# Nanobody variants against PRTRC system protein C

Target, PRTRC system protein C from Bacteroidota (possibly one domain of it): MLLAKQLVREFILDDNGQKITLSDPESNWSVQAVLNFYSNTYPILTTAKVSEPVIIDGTILYRFESAIGTKG

Starting nanobody, numbered sequentially rather than by an antibody scheme: QVQLVESGGGLVQAGGSLRLSCAASGRISSTFLFGWFRQAPGKERDIVAAITWSSGSTYYADSVKGRFTISRDNAKNTVYLQMNSLKPEDTAVYYCNAEETNPGEDGLKESWGQGTQVTVSS

A model of the two together, with the target as the first chain:
């Protein structure tokens, strides 16, 4: 993806109230593949969902969010 | 898969303005990123601006900051590029691009429009 080549991706999770910024392990991977990769290190990510992207200072930011409280 | 159709290109004098439109058809979700790229003869296709579909956050290449504005209209499934204070060096084919983050799929999905010519005369 040319957007992904020209803009850096970063990923954020909230682990017990601590915000953790994760680097992009491989620019060719889907965001879901990145989530799966990091779930080996952060078990809370096993059930997490990927947020919509936000662009800040030329960086594409994704949040890995817990599905806590979902009733559907 | 989304299909993209650009329009609004043309010939304009330096200092003039144009508004490009990128109409998207198909399914669009909150995880889409849209971008405008341009390619001048003999050059690589370079990013001009980008916008997130849901939040509307934006990026601009340094060469266009302050002159170009990317925007979107979620109800019309359309992304715009307002180009003001145009210069001859803005002459290029302008392409709309869309990328979707699709949970559960491998690889990146992207779509390109056919391009629209912008020519800025001195």

All structures and binding outcomes here are computed predictions, not measurements.

## 1. Phe34 to Ile, Ser57 to Gly

This variant is a poorer predicted binder than its parent, the best design so far, which stays in place. In the parent, binder Ser57 in CDR2 rests against target Ile55 and hydrogen-bonds to its backbone, while Phe34 in CDR1 only grazes target Leu3. The variant cannot be placed reliably on the target, so its contacts are unknown. Losing the serine hydroxyl or disturbing the fold around Phe34 could each be responsible.

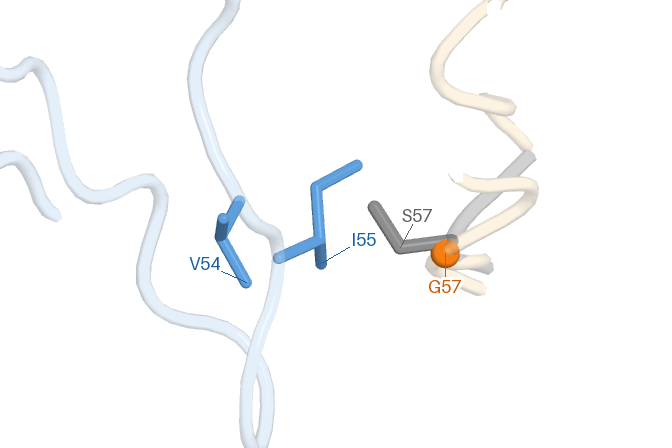
Binder Ser57 to Gly beside target Val54 and Ile55, with the old side chain in gray, the new in orange and the target in blue. Throughout, dashed lines are the polar contacts of just the one model drawn; some don't hold up in repeat predictions, and the text doesn't count them.

## 2. Ser54 to Ala, Tyr59 to Trp

Computed binding hardly moves, and the parent is kept. In CDR2, Ala54 still touches target Glu52 but cannot make the serine's hydrogen bond. Trp59 covers the same target residues as the tyrosine: Leu7, Ile55 and Gly58. Framework Ile47 loses its backbone bond to target Gln6 and its contact with Leu7. Either these losses matter little or the larger ring offsets them.

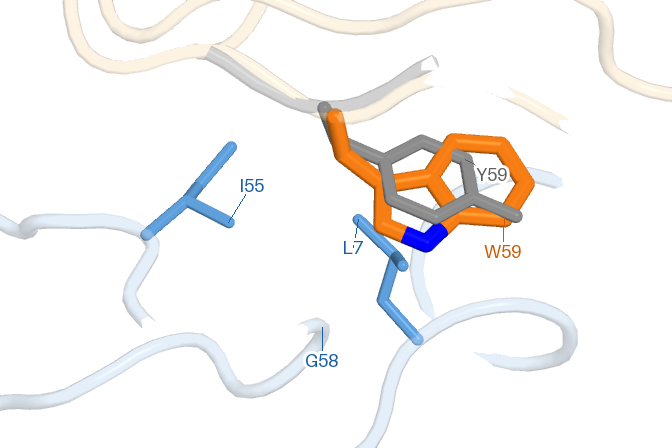
Binder Tyr59 to Trp, with target Leu7, Ile55 and Gly58.

## 3. Thr31 to Ser, Leu108 to Pro

Predicted binding is about level with the parent, so neither substitution is adopted. Binder Thr31 in CDR1 only brushes the target loop from Ser51 to Pro53, and serine only brushes Pro53. In CDR3, Pro108 gives up the leucine's contacts with target Met1 and Ser30, while binder Glu110 gains a hydrogen bond to the backbone of target Leu2, which may compensate.

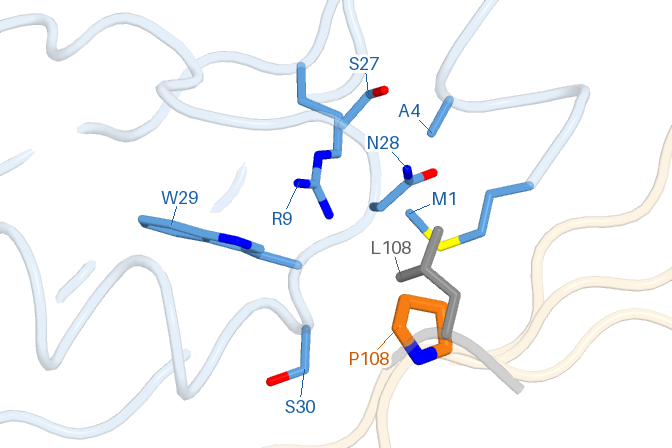
Binder Leu108 to Pro, with target residues including Met1, Trp29 and Ser30.

## 4. Thr31 to Tyr, Asn102 to Ser

Computed binding goes up sharply, and this variant becomes the parent. Binder Tyr31 reaches the loop that threonine only skimmed, lying against target Ser51 and Glu52 and hydrogen-bonding to the backbone of Val50. Binder Ser30 now bonds to target Glu52, and binder Thr101 to the backbone of target Val31. Position 102 in CDR3 makes no lasting contact before or after, so the tyrosine is the likelier cause, although it is not tested alone.

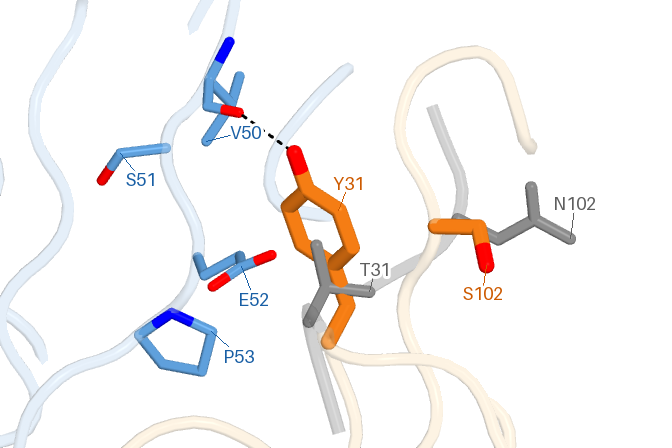
Binder Thr31 to Tyr and Asn102 to Ser, with target Val50 to Pro53.

## 5. Tyr31 to Thr, Phe32 to Tyr

The result is a poorer predicted binder, and the parent stays. Back at binder position 31, threonine loses the bond to target Val50 and only skims Glu52 and Pro53. Neither ring at position 32 engages the target steadily. This supports the inference that Tyr31 matters because it is long enough to reach the loop.

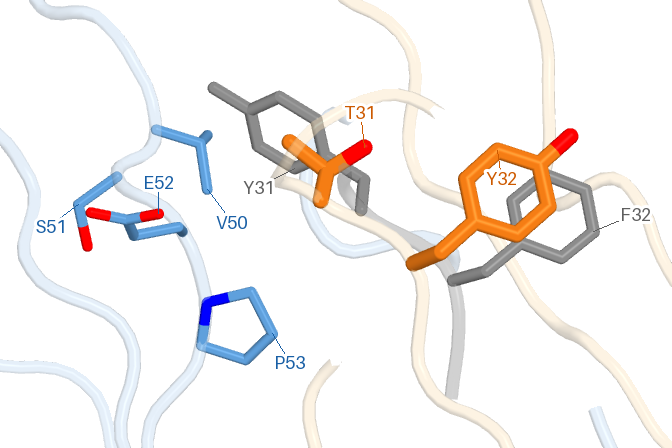
Binder Tyr31 to Thr and Phe32 to Tyr, with target Val50 to Pro53.

## 6. Tyr31 to Lys, Leu108 to Trp

Computed binding goes down, so both are dropped. Binder Lys31 keeps a bond to the target's Val50 backbone and touches Glu52, but no longer covers Ser51. Trp108 contacts target Met1 and Ser30, where the parent's leucine meets Trp29 and Ser30. CDR3 also loses hydrogen bonds from Thr101 to target Val31 and from Gly104 to target Gln32. Lysine may be a poor substitute for a flat ring, or the bulky tryptophan may displace CDR3.

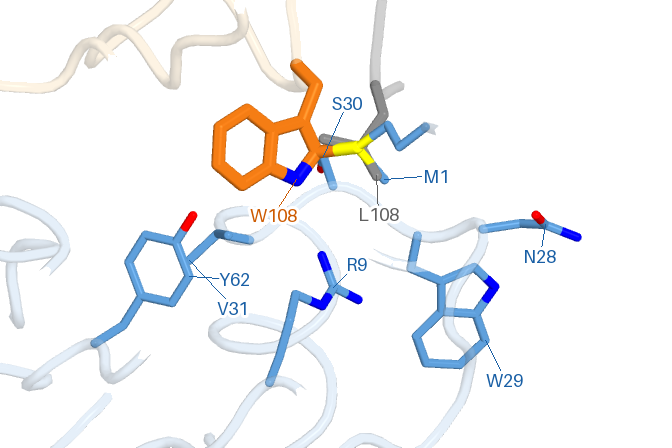
Binder Leu108 to Trp, with target residues including Met1, Trp29, Ser30 and Val31.

## 7. Tyr31 to His, Gly104 to Ser

This pair lowers predicted binding and is not kept. Binder His31 looks well engaged, lying against target Ser51 and Glu52 and bonding to the backbone from Val50 to Glu52. In CDR3, however, Ser104 lacks the glycine's backbone bond to target Gln32, and Thr101 loses its bond to target Val31. The cost may lie there, since glycine allows backbone shapes that serine disfavors.

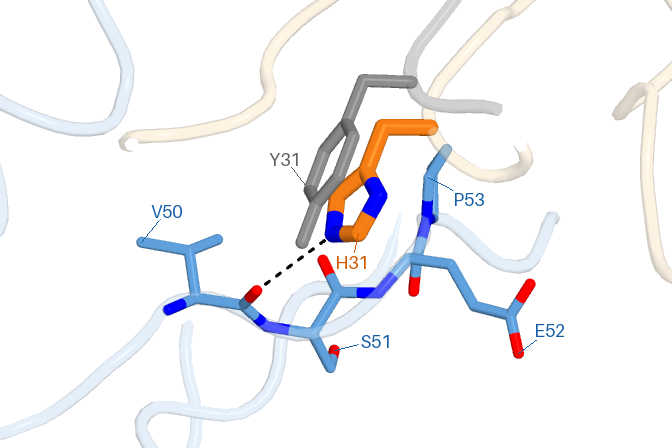
Binder Tyr31 to His, with target Val50 to Pro53.

## 8. Leu33 to Ile, Glu99 to Gln

The variant is a better predicted binder and takes over as parent. Binder Ile33 in CDR1 keeps the leucine's contacts with target Pro53 and Ile60 and adds Leu3. In CDR3, Gln99 stays against target Leu3 but gives up the glutamate's Met1 contact and its bond to the Leu3 backbone, which binder Glu110 now bonds to instead. A closer nonpolar fit or the removal of a charge beside Leu3 could explain the gain.

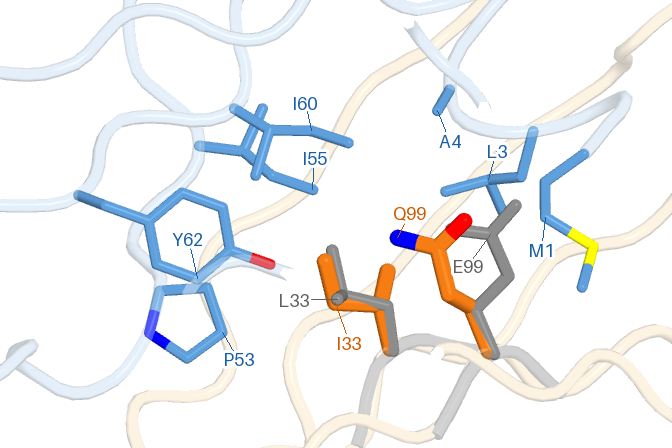
Binder Leu33 to Ile and Glu99 to Gln, with target residues including Met1, Leu3, Pro53 and Ile60.

## 9. Thr101 to Pro, Gly107 to Lys

Computed binding goes up, and both CDR3 substitutions are carried forward. Where threonine leaned on target Val31, Pro101 makes a backbone-to-backbone hydrogen bond with it and rests against Tyr62. Lys107, like the glycine, has only glancing contact. Binder Asp106 and Leu108 gain main-chain bonds with target Ser30 and Asn28, respectively, and binder Asn97 meets target Leu3 as Ile33 leaves it. Adding proline and removing glycine both restrict a backbone, so either may hold CDR3 in a shape that pairs with the target.

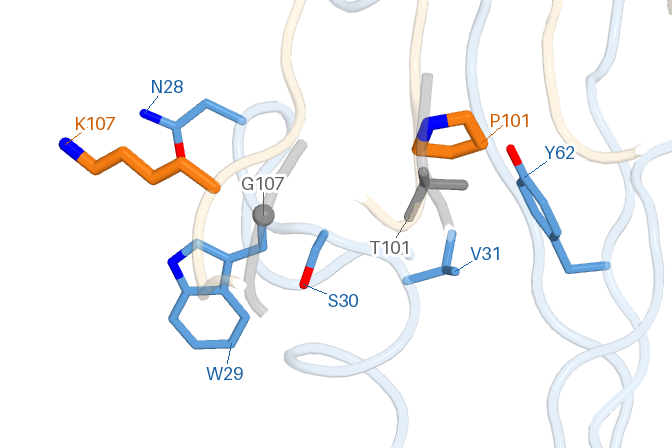
Binder Thr101 to Pro and Gly107 to Lys, with target Asn28 to Val31 and Tyr62.

## 10. Ser57 to Gln, Glu110 to Gln

Predicted binding falls steeply, and the parent stands. Binder Gln57 keeps the bond to the target's Ile55 backbone but leans on Val54 instead. The parent's Glu110 contacts target Met1 and Leu3 and bonds to the backbone of Leu2, Leu3 and Ala4, whereas Gln110 bonds only to Gln6. The pose shifts: framework Phe37 leaves target Leu3, and Arg45 and Ile47 lose their backbone bonds to Gln6. A carboxylate suits the free NH groups at the start of a helix, so losing it is the likelier cause.

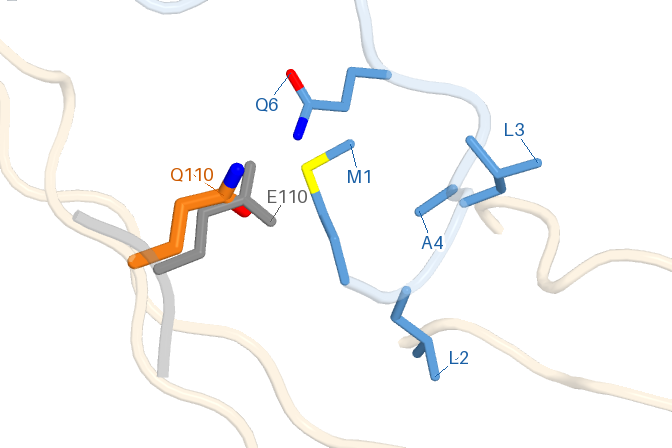
Binder Glu110 to Gln, with target Met1 to Ala4 and Gln6.

## 11. Ile33 to Leu, Pro101 to Val

This is a much poorer predicted binder, and it is set aside. Binder Leu33 retains target Pro53 and Ile60 and adds Ile55. Val101 touches target Val31 but lacks the proline's main-chain bond and Tyr62 contact. Binder Tyr31 also slips from target Pro53, Arg45 from Gln6 and Asn97 from Leu3. Since leucine loses no direct contact, the missing proline seems the larger problem, though undoing the earlier change at 33 may contribute.

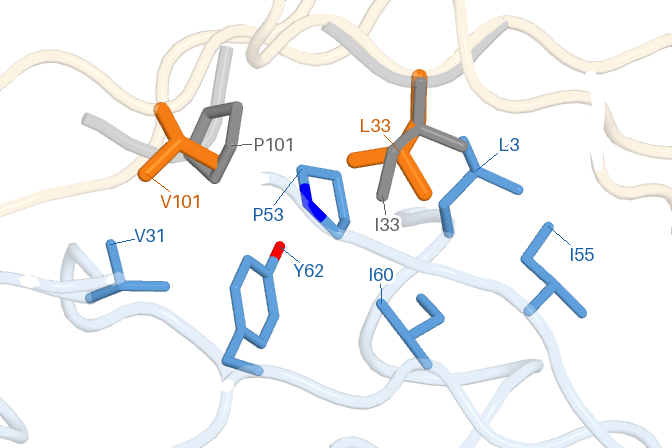
Binder Ile33 to Leu and Pro101 to Val, with target residues including Val31, Pro53, Ile60 and Tyr62.

## 12. Asp106 to Gln, Leu108 to Asp

Computed binding drops, leaving the parent unchanged. Binder Gln106 preserves the main-chain bond with target Ser30 and adds contact with Trp29. Asp108 touches only Ser30, giving up the leucine's contacts with target Asn28 and Trp29 and its backbone bond to Asn28. Binder Pro101 loses its bond with target Val31 too. A short, charged side chain probably covers the tryptophan less well than leucine does.

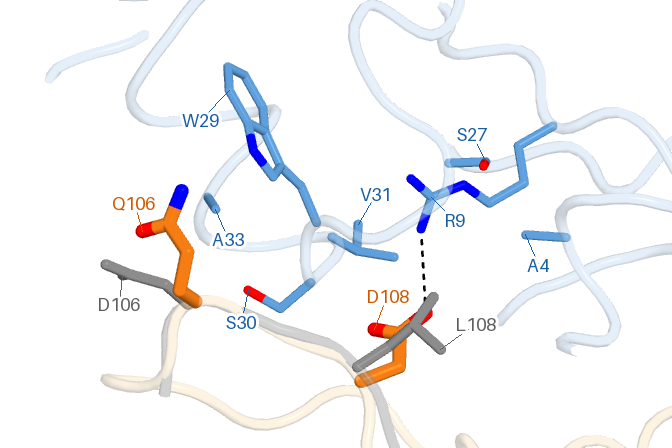
Binder Leu108 to Asp and Asp106 to Gln, with target residues including Trp29, Ser30 and Val31.

## 13. Pro101 to Thr, Leu108 to Pro

The parent remains the better predicted binder. Binder Thr101 touches target Met1 and Val31 and bonds to Tyr62, but lacks the main-chain bond with Val31. Pro108, which has no backbone NH, moves to target Met1 and Ser30. The main-chain bonds with target Asn28 and Ser30, from binder positions 108 and 106, both disappear. Proline at 108 is tolerated in variant 3, perhaps because that parent has no such pairing to lose.

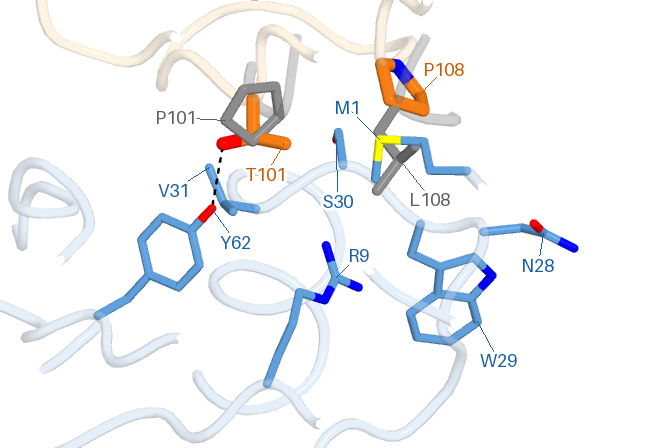
Binder Leu108 to Pro and Pro101 to Thr, with target residues including Met1, Asn28 to Val31 and Tyr62.

## 14. Tyr59 to Asn, Glu105 to His

Predicted binding weakens, and neither substitution is retained. Binder Asn59 still reaches target Leu7 but uncovers Ile55 and Gly58. His105 in CDR3 makes the same backbone bond to target Ser30 as the glutamate. The loss of aromatic cover is the more visible cause, and it fits the tolerance of tryptophan at 59 in variant 2.

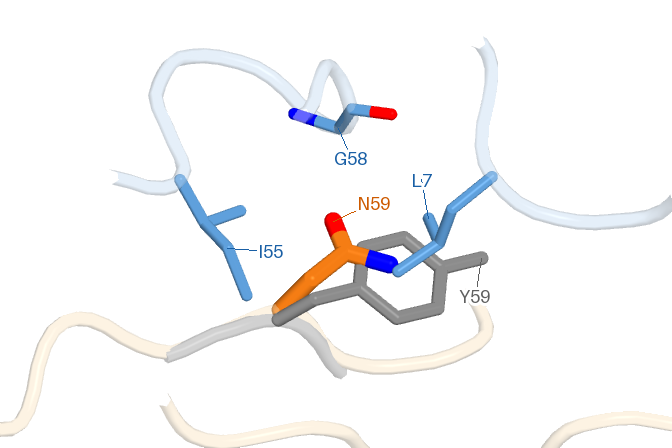
Binder Tyr59 to Asn, with target Leu7, Ile55 and Gly58.

## 15. Pro101 to Leu, Asp106 to Thr

Computed binding goes down, and the parent is kept. Binder Thr106 maintains the main-chain bond with target Ser30. Leu101 lies against target Ser30 and Val31 without the proline's backbone bond or Tyr62 contact, and binder Glu110 loses its bond to target Ala4. Valine, threonine and leucine at 101 all lack the Val31 bond in these later variants, suggesting that the shape proline imposes matters more than nonpolar bulk.

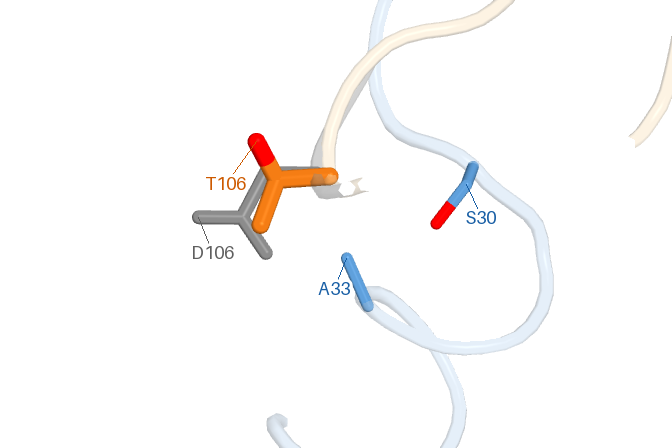
Binder Asp106 to Thr, with target Ser30 and Ala33.

## 16. Lys107 to Asn, Leu108 to Tyr

A far poorer predicted binder results, and it is discarded. Binder Asn107 is peripheral, as the lysine is. Tyr108 only grazes target Asn28 and Ser30, losing the leucine's Trp29 contact and backbone bond with Asn28. The main-chain bonds from binder Pro101 to target Val31 and from Asp106 to Ser30 go as well. The ring may be too bulky here, or asparagine may favor a different loop shape.

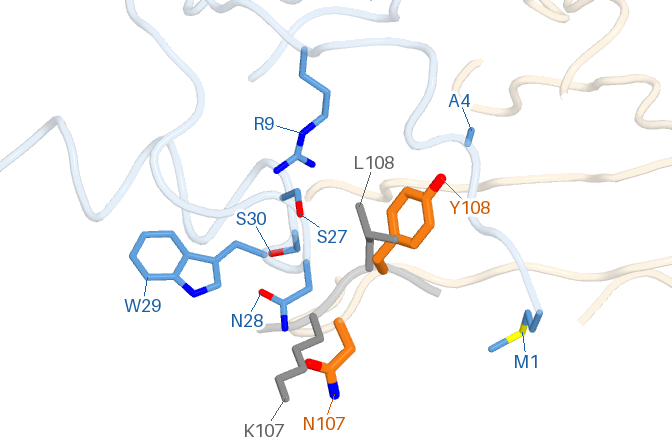
Binder Leu108 to Tyr and Lys107 to Asn, with target residues including Asn28, Trp29 and Ser30.

## 17. Tyr31 to Trp, Ser54 to Trp

Computed binding declines, so the parent stays. Binder Trp31 covers target Ser51 to Pro53 but loses the tyrosine's contact and hydrogen bond with Val50. Trp54 touches target Glu52 without the serine's bond. Alanine also lacks that bond in variant 2 at no clear net cost, so the missing tyrosine hydroxyl or crowding by the large rings seems the likelier explanation.

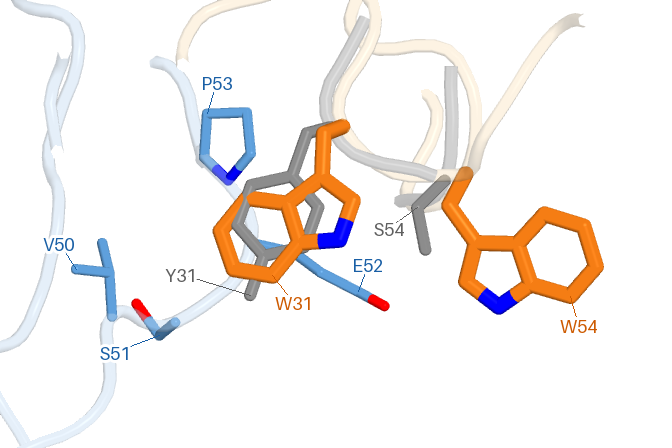
Binder Tyr31 to Trp and Ser54 to Trp, with target Val50 to Pro53.

## What the predictions favor

The best design is variant 9, a far better predicted binder than the start, with a confidently modelled interface. It carries Tyr31, Ile33, Gln99, Pro101, Ser102 and Lys107.

Final sequence: QVQLVESGGGLVQAGGSLRLSCAASGRISSYFIFGWFRQAPGKERDIVAAITWSSGSTYYADSVKGRFTISRDNAKNTVYLQMNSLKPEDTAVYYCNAQEPSPGEDKLKESWGQGTQVTVSS

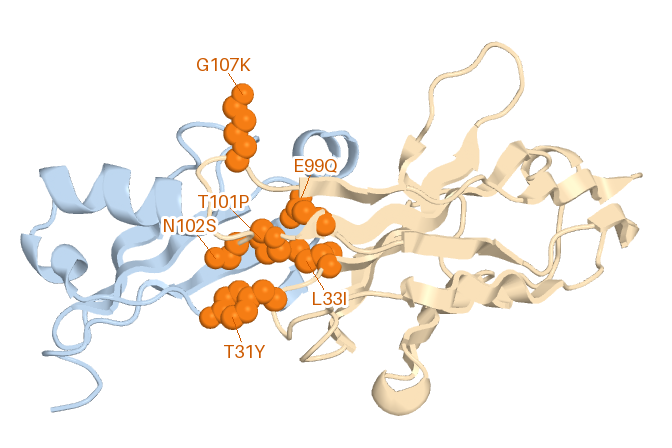
The final complex, with the target in pale blue, the binder in pale orange and side chains that differ from the start as orange spheres.

Substitutions are only tested in pairs, so preferences at single positions are inferences. Along the target's Val50 to Pro53 loop, the predictions favor a ring that also reaches the Val50 backbone, as binder Tyr31 does, with binder Ser30 and Ser54 bonding to Glu52. The neighboring nonpolar surface of Leu7, Pro53, Ile55 and Ile60 suits binder Ile33 and an aromatic residue at 59, while Ser57 bonds to the Ile55 backbone.

At the target's N-terminal helix, the predictions favor a carboxylate at binder position 110, with framework Phe37, Arg45, Ile47 and Trp112 against the stretch from Leu2 to Leu7. Along target Asn28 to Val31, they favor main-chain pairing with CDR3, supported by proline at 101 and leucine at 108.

They count against a short side chain at binder position 31, a small polar one at 59, a neutral amide at 110, and bulky or charged replacements for Leu108. Added side-chain contact generally fails to make up for losing CDR3's backbone bonds to the target.